Designing a minibinder against a START-like domain protein

The target is a START-like domain-containing protein from Flavobacteriales, possibly a single domain of it: MAKTKVHFEYPMHCQSEILYEYLASAEGLAEWFAEEVVEKGDDFYFSWNGGEPEKATMIRYKPESFVRYRWEVDEGTKNFFEMTIVIDEITNDLSLNITDFADEGDEEEVKQYWDNLIENLQIKLGAA

The starting binder has 76 residues: SQAERDRATFEYAAGKIEEILEKYEGLGGFSSDYARRYLQVLVFRAKQAAVKVGTPEAAARHQRYHERLQALLALQ

Structure prediction before any mutation:
């Protein structure tokens, strides 16, 4: 079944160096993305609610710029999710761009998932 | 007040969780990986919110959502 690429943009009020740490480290991801995060090399194991960990591999990255992960279930495909830090050249505003892939008919769930997670991230960064 | 905001955050999460649990319990399982992931995230955030509310009632409600989520995951 073909998946559709989706894109979301979120304003962020932080420095790119700090934001990158929240996207690319187990400690940072555990603040907002999952309840527990274990990092083994390029593999990240995420769990919620004491459940079975779900693995994603960091397949590409550029410090302070972006990180791209692939869920284990997507191995062997071209599907991924990517978090990209963008600074507007004119306003100098920082945003976080999400690229993901959604099954047909699943676009709203993917959007709600990211909206919820990024809200959590924004709260954590604002509290810091 | 902060107490009012904490309660509102929990109630919003609880409302979404109720809606989604009802849907997938009725369907006998999740429609997709992201449907499952979204509910897992909501229940996790409800745990955080219940801690901030700080009452036995909120903790018990979150525990019930946790149990319903686990039951639904076991159907997969």
């Amino acid at each position: 079944m073909a998946k559709t690429k989706v894109h979301f943009e979120y304003p962020m009020h932080c420095q790119s160096e700090i934001l990158y740490e929240y996207l690319a480290s187990a400690e940072g991801l555990a603040e907002w993305f999952a309840e527990e995060v274990v990092e083994k090399g390029d593999d990240f194991y995420f769990s919620w609610n004491g459940g079975e960990p779900e693995k994603a591999t960091m397949i590409r990255y550029k410090p302070e710029s972006f990180v791209r992960y692939r869920w284990e279930v997507d191995e062997g495909t071209k599907n991924f999710f990517e978090m990209t830090i963008v600074i507007d050249e004119i306003t100098n505003d920082l945003s976080l761009n999400i690229t993901d892939f959604a099954d047909e008919g699943d676009e709203e769930e993917v959007k709600q998932y990211w909206d919820n997670l990024i809200e959590n991230l924004q709260i954590k960064l604002g509290a810091a | 007040s902060q107490a009012e905001r904490d309660r509102a955050t929990f109630e919003y999460a609880a409302g979404k969780i109720e809606e989604i649990l009802e849907k997938y319990e009725g369907l006998g399982g999740f429609s997709s990986d992201y449907a499952r992931r979204y509910l897992q995230v909501l229940v996790f955030r409800a745990k955080q919110a219940a801690v901030k509310v700080g009452t036995p009632e909120a903790a018990a409600r979150h525990q019930r959502y946790h149990e319903r989520l686990q039951a639904l995951l076991a159907l997969q």

The site on the target combines aromatic and aliphatic side chains, including W48, W71, Y113 and L117, with acidic ones such as E35, E54, D100, E109 and E119. The binder meets it mainly through helix 2, supported by helices 1 and 3. All structures and binding effects here are model predictions, and experiments might show something different.

Each candidate makes one replacement in the template, the best binder so far. The starting binder is the first template.

What does V41N do in helix 2, where the valine rests against target W48, Y113 and L117?

Prediction: Binding is expected to change little, and the template stays. Asparagine still touches target W48 and L117 but leaves Y113, while several polar contacts shift elsewhere. A compact side chain seems acceptable here even when polar.

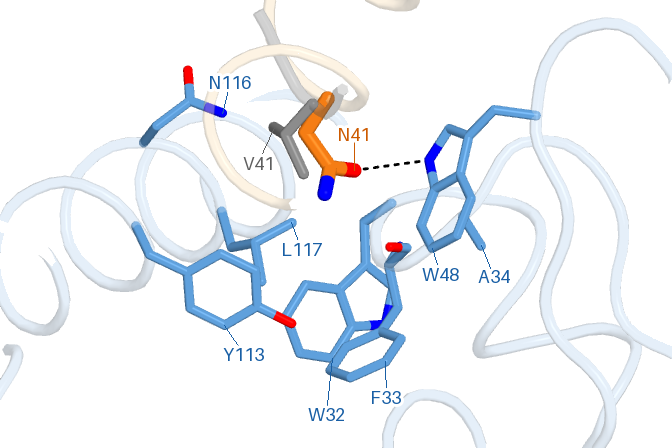
V41N near target W48, Y113 and L117, with the old side chain gray, the new one orange and target residues blue. Here and below, any dashes link polar atoms that lie close in one sampled model; only those that persist from model to model count as bonds in the text.

How does V41L fare, with leucine replacing that same valine against target W48, Y113 and L117?

Prediction: Predicted binding is far weaker, so valine stays. Leucine touches target N116 and L117 but neither aromatic residue, and binder F44 and R45 lose some packing. Since asparagine is tolerated, the likely problem is bulk that disturbs how the helix sits.

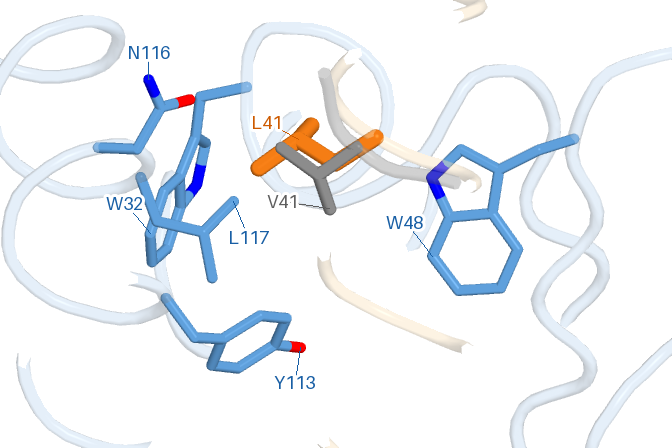
V41L with target W48, Y113, N116 and L117.

What follows from Y38I in helix 2, where the tyrosine lies against target Q112 and Y113?

Prediction: The replacement is expected to hurt and is dropped. Isoleucine contacts target E109 and Y113, while the salt bridge from binder K23 to E109 and the hydrogen bond from binder Y34 to target W71 disappear. A side chain that branches close to the backbone may fit this spot poorly.

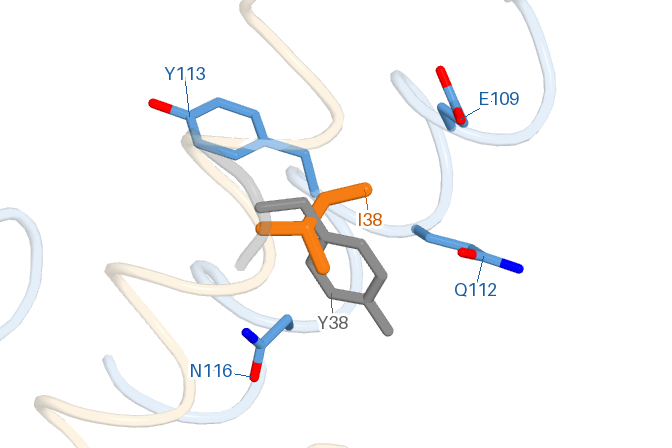
Y38I beside target E109, Q112, Y113 and N116.

Binder Q40, in helix 2, touches target W48 and hydrogen-bonds through its backbone to target N49. What happens with Q40L?

Prediction: Modelled binding is weaker, and glutamine stays. Leucine keeps the W48 contact without the hydrogen bond. Binder V41 also loses target W48 and binder V43 loses target N49, which suggests that this stretch of helix sits less snugly.

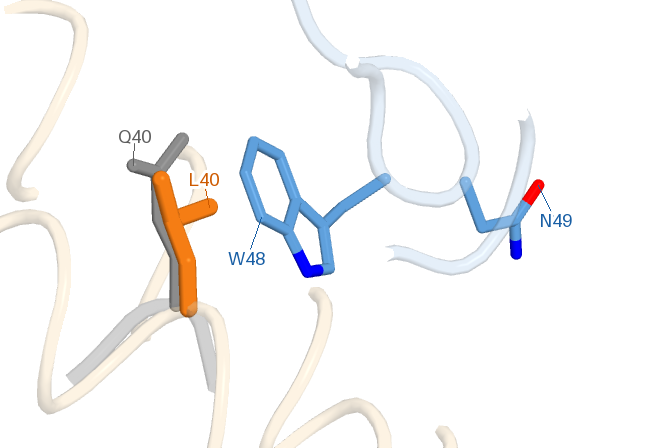
Q40L with target W48 and N49.

In helix 3, binder H66 leans on target N49. What is the effect of H66Y?

Prediction: This is expected to hurt, so the template keeps histidine. Tyrosine touches the same target residue, and binder Y38 adds a contact with target N116. The contacts do not explain the result.

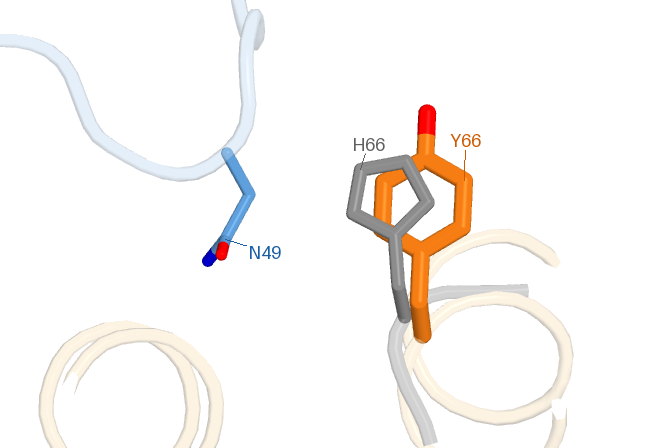
H66Y next to target N49.

How does D33Y fare in helix 2, where the aspartate only grazes target V73?

Prediction: The candidate has weaker predicted binding and is set aside. Tyrosine merely brushes target E54, W71 and D106. Some packing is gained elsewhere, but hydrogen bonds from binder Y24 to target E109 and from binder Y34 to target W71 are lost. The ring may unsettle the interface without finding a firm seat of its own.

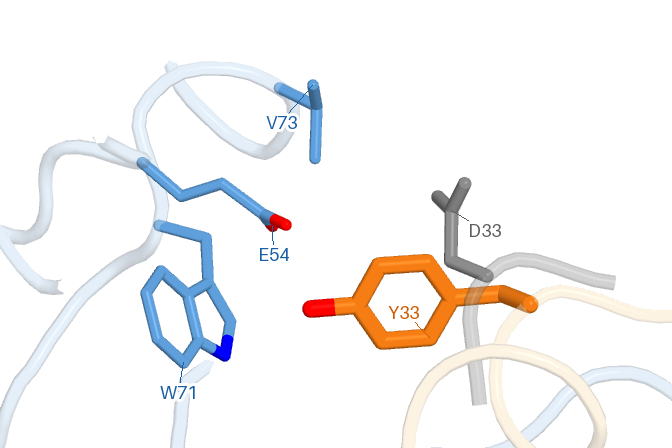
D33Y near target E54, W71 and V73.

What does Y38N do, putting a small amide in place of the tyrosine that meets target Q112 and Y113?

Prediction: It is expected to help, and this candidate becomes the template. Asparagine keeps the Y113 contact and hydrogen-bonds to target N116. Binder L42 now packs against N116, while binder R45 stops doing so. Amides pair well with each other, which may give asparagine an advantage that isoleucine lacks.

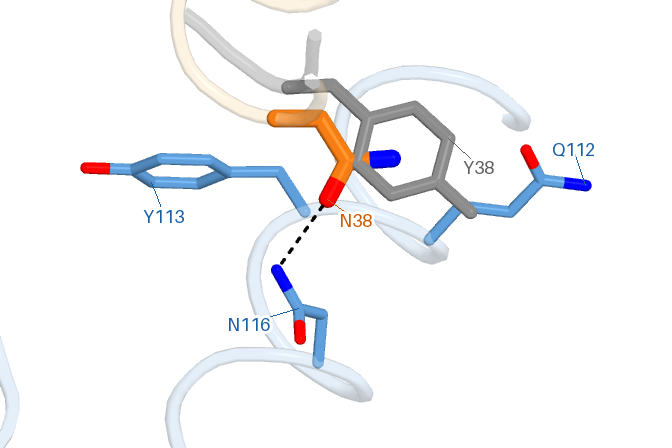
Y38N with target Q112, Y113 and N116.

Binder F44, in helix 2, sits against target A34, E35 and W48. What comes of F44W?

Prediction: Predicted binding is stronger, and F44W joins Y38N in the template. Tryptophan retains those partners and also reaches target W32. Its larger ring system probably covers more of this partly aromatic patch.

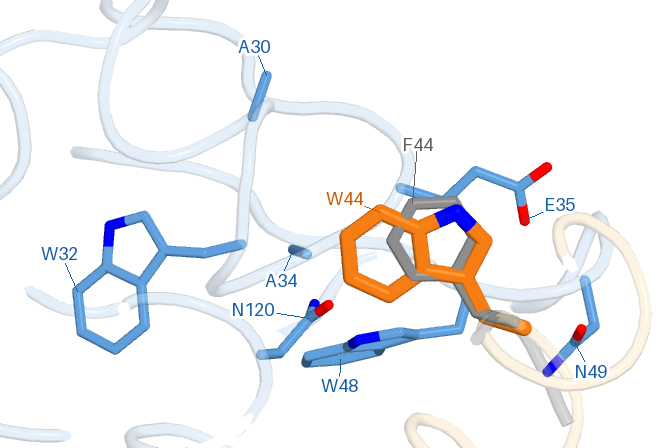
F44W among target W32, A34, E35 and W48.

Binder Y34, in helix 2, hydrogen-bonds to target W71 and D100 and packs against D100, V110 and Y113. What does Y34H do?

Prediction: No clear change in binding is expected, and tyrosine stays. Histidine keeps the D100 hydrogen bond and the V110 and Y113 packing, though it loses W71. A smaller polar ring apparently does most of the same job.

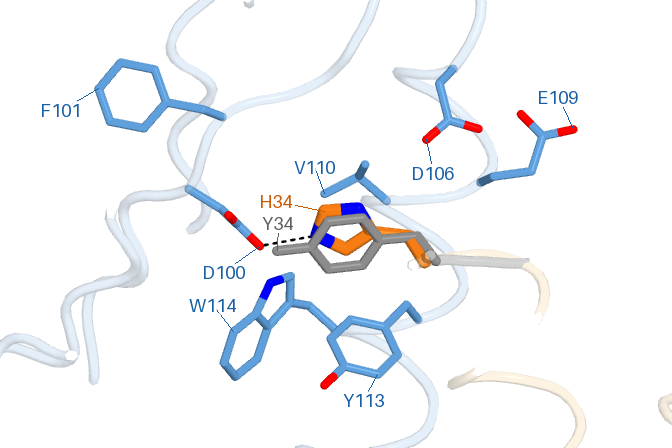
Y34H with target D100, V110 and Y113.

What about Y12R in helix 1, where the tyrosine hardly reaches target E119?

Prediction: Computed binding is about the same, so the template stands. Arginine forms a salt bridge with E119, as does binder K16, and hydrogen bonds rearrange around target N116 and N120. The new charge pairs may only just repay the cost of shedding water.

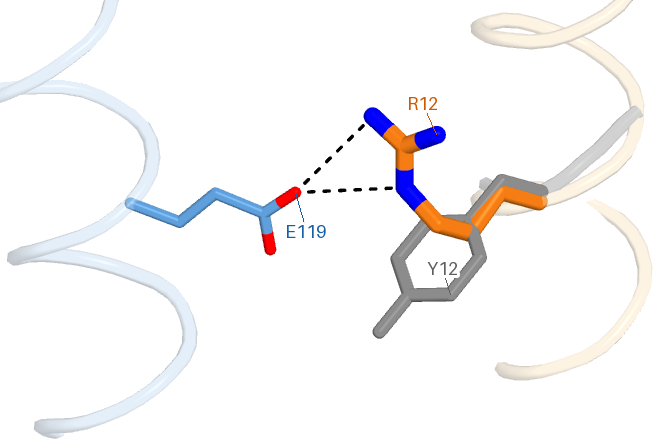
Y12R beside target E119.

Binder N38 touches target Y113 and hydrogen-bonds to target N116. How does N38W compare?

Prediction: The replacement is expected to be neutral, and asparagine stays. Tryptophan spreads over target E109, Q112 and Y113 without the N116 hydrogen bond. Among other shifts, binder V41 gains contact with Y113 and binder K47 loses its salt bridge to target E35. Broad packing may compensate for the lost bond, so this position seems to allow more than one solution.

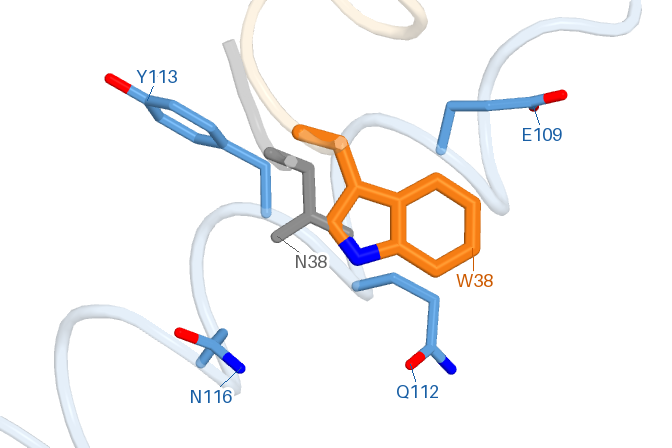
N38W with target E109, Q112, Y113 and N116.

Binder R37, in helix 2, forms a salt bridge with target E54 and lies along target W71 and Y113. Does R37K matter?

Prediction: Predicted binding holds steady, and arginine is retained. Lysine keeps the same partners, although binder Y34 loses its bond to target W71 and its packing against target D100. Either long, positive side chain appears to serve.

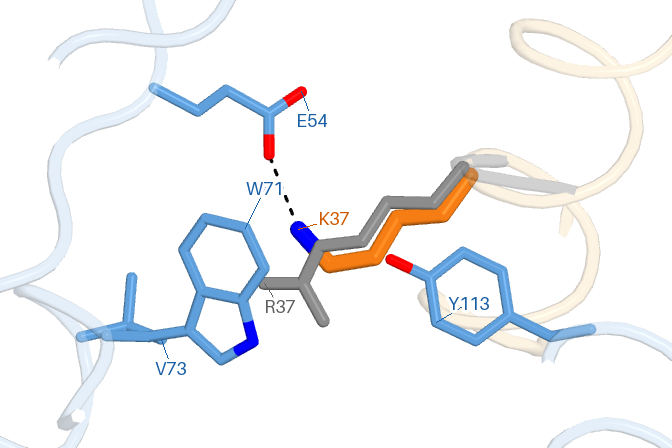
R37K near target E54, W71 and Y113.

What happens with Q70E in helix 3, where the glutamine only skims target N49?

Prediction: It is expected neither to help nor to hurt, and is not carried forward. Glutamate makes the same marginal contact, so the added charge is probably too peripheral to matter.

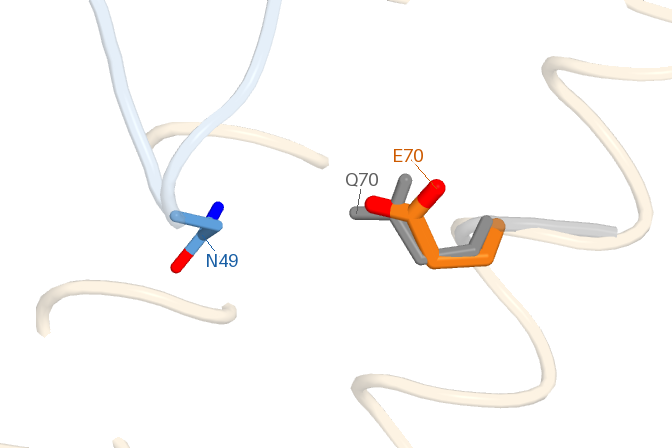
Q70E with target N49.

How does Q40W fare, replacing the glutamine that touches target W48 and makes a backbone hydrogen bond to target N49?

Prediction: Modelled binding is essentially unchanged, and glutamine stays. Like leucine, tryptophan keeps W48 while the backbone bond and binder V43's contact with N49 vanish. Here, however, binder V41 keeps its contacts, binder H66 gains a hydrogen bond to N49, and binder Y12 settles against target E119. These differences may offset the losses, though the two replacements are made in different templates.

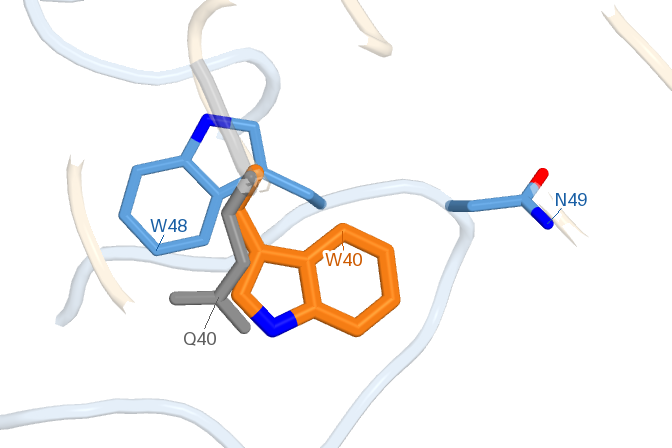
Q40W beside target W48 and N49.

What does Y34I do, removing the ring that hydrogen-bonds to target W71 and D100 and rests on V110 and Y113?

Prediction: Predicted binding is weaker, so tyrosine remains. Isoleucine packs against target E109, V110 and Y113, but its side chain cannot hydrogen-bond, and binder S32 also loses its bond to target D106. Set beside histidine, this suggests that the D100 bond, the flat ring or both are important.

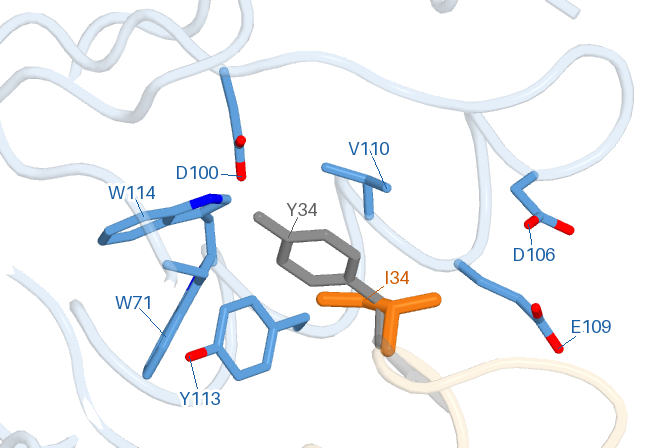
Y34I among target W71, D100, E109, V110 and Y113.

Binder A13, in helix 1, makes no lasting contact with the target. What is the effect of A13L?

Prediction: The replacement is expected to help and enters the template alongside Y38N and F44W. Leucine has no lasting target contact either. However, binder Y12 now packs against target E119 and hydrogen-bonds to it, and the backbone of binder N38 bonds to target N116. The effect is probably indirect, perhaps through better packing between the binder's helices.

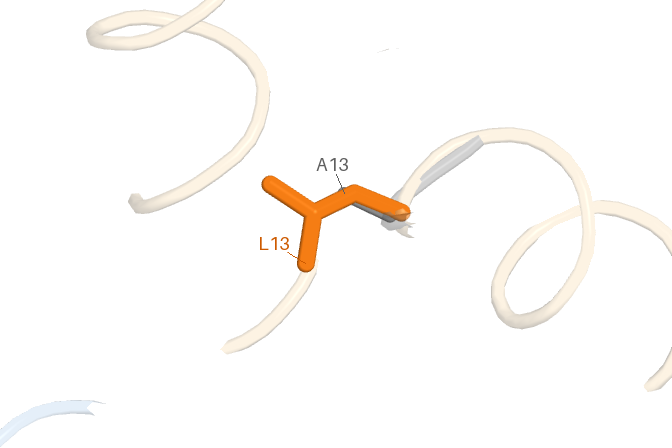
A13L, with no target residue close enough to be drawn.

With binder L13 in place, binder Y34 bonds to target W71 and D100 and contacts D100, E109, V110 and Y113. How does Y34H fare in this setting?

Prediction: Again, little change in binding is expected, and tyrosine stays. Histidine holds the D100 bond and the V110 and Y113 contacts, while binder A35 picks up target E109. This supports the inference that the W71 bond is dispensable.

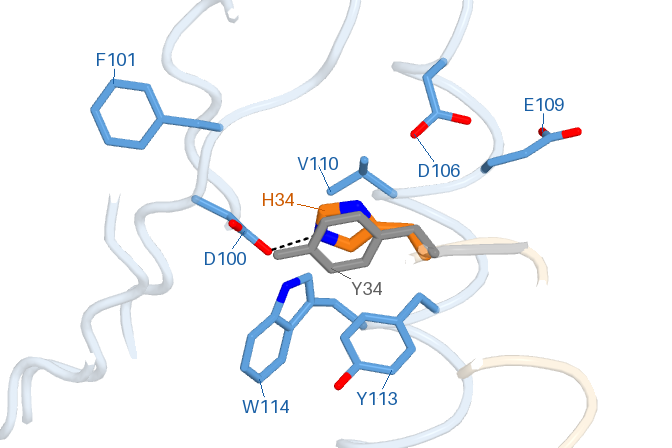
Y34H near target D100, E109, V110 and Y113.

What comes of E19A in helix 1, where the glutamate has no persistent partner on the target?

Prediction: Computed binding stays level, and the replacement is not adopted. Alanine finds no partner either, so this side chain probably contributes little to the interface.

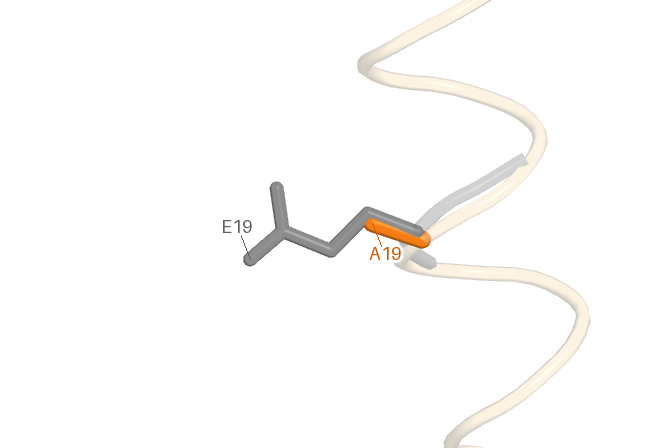
E19A, with no target residue near enough to appear.

The best design overall carries A13L/Y38N/F44W, and its predicted binding is far stronger than that of the starting binder, with a confidently modelled interface. Its sequence is: SQAERDRATFEYLAGKIEEILEKYEGLGGFSSDYARRNLQVLVWRAKQAAVKVGTPEAAARHQRYHERLQALLALQ

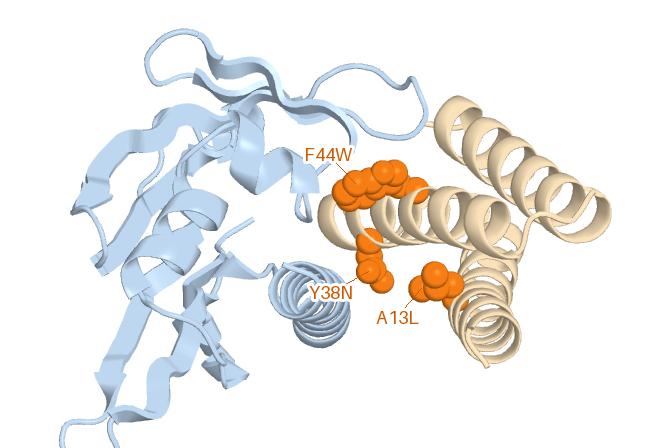
The whole final complex, with the target pale blue, the binder pale orange and the side chains of A13L/Y38N/F44W as orange spheres.

The predictions favor a binder whose helix 2 carries the interface. Position 34 suits a polar ring, tyrosine or histidine, that bonds to target D100 and lies against V110 and Y113. Position 38 suits asparagine paired with target N116, with broadly packing tryptophan doing about as well. Position 41 needs a compact side chain against target W48 and L117, whereas position 44 benefits from tryptophan reaching toward target W32.

Around this core, the favored design meets the target's acids with positive side chains: binder K23 pairs with target E109, binder R36 and R37 with target E54, binder R45 with target E119, and binder K47 with target E35. Lysine also serves at 37, but an extra salt bridge from position 12 brings no predicted gain. Away from the contact surface, leucine is preferred to alanine at 13. The predictions argue most strongly against leucine at 41, and also against isoleucine at 34 or 38, leucine at 40, and tyrosine at 33 or 66.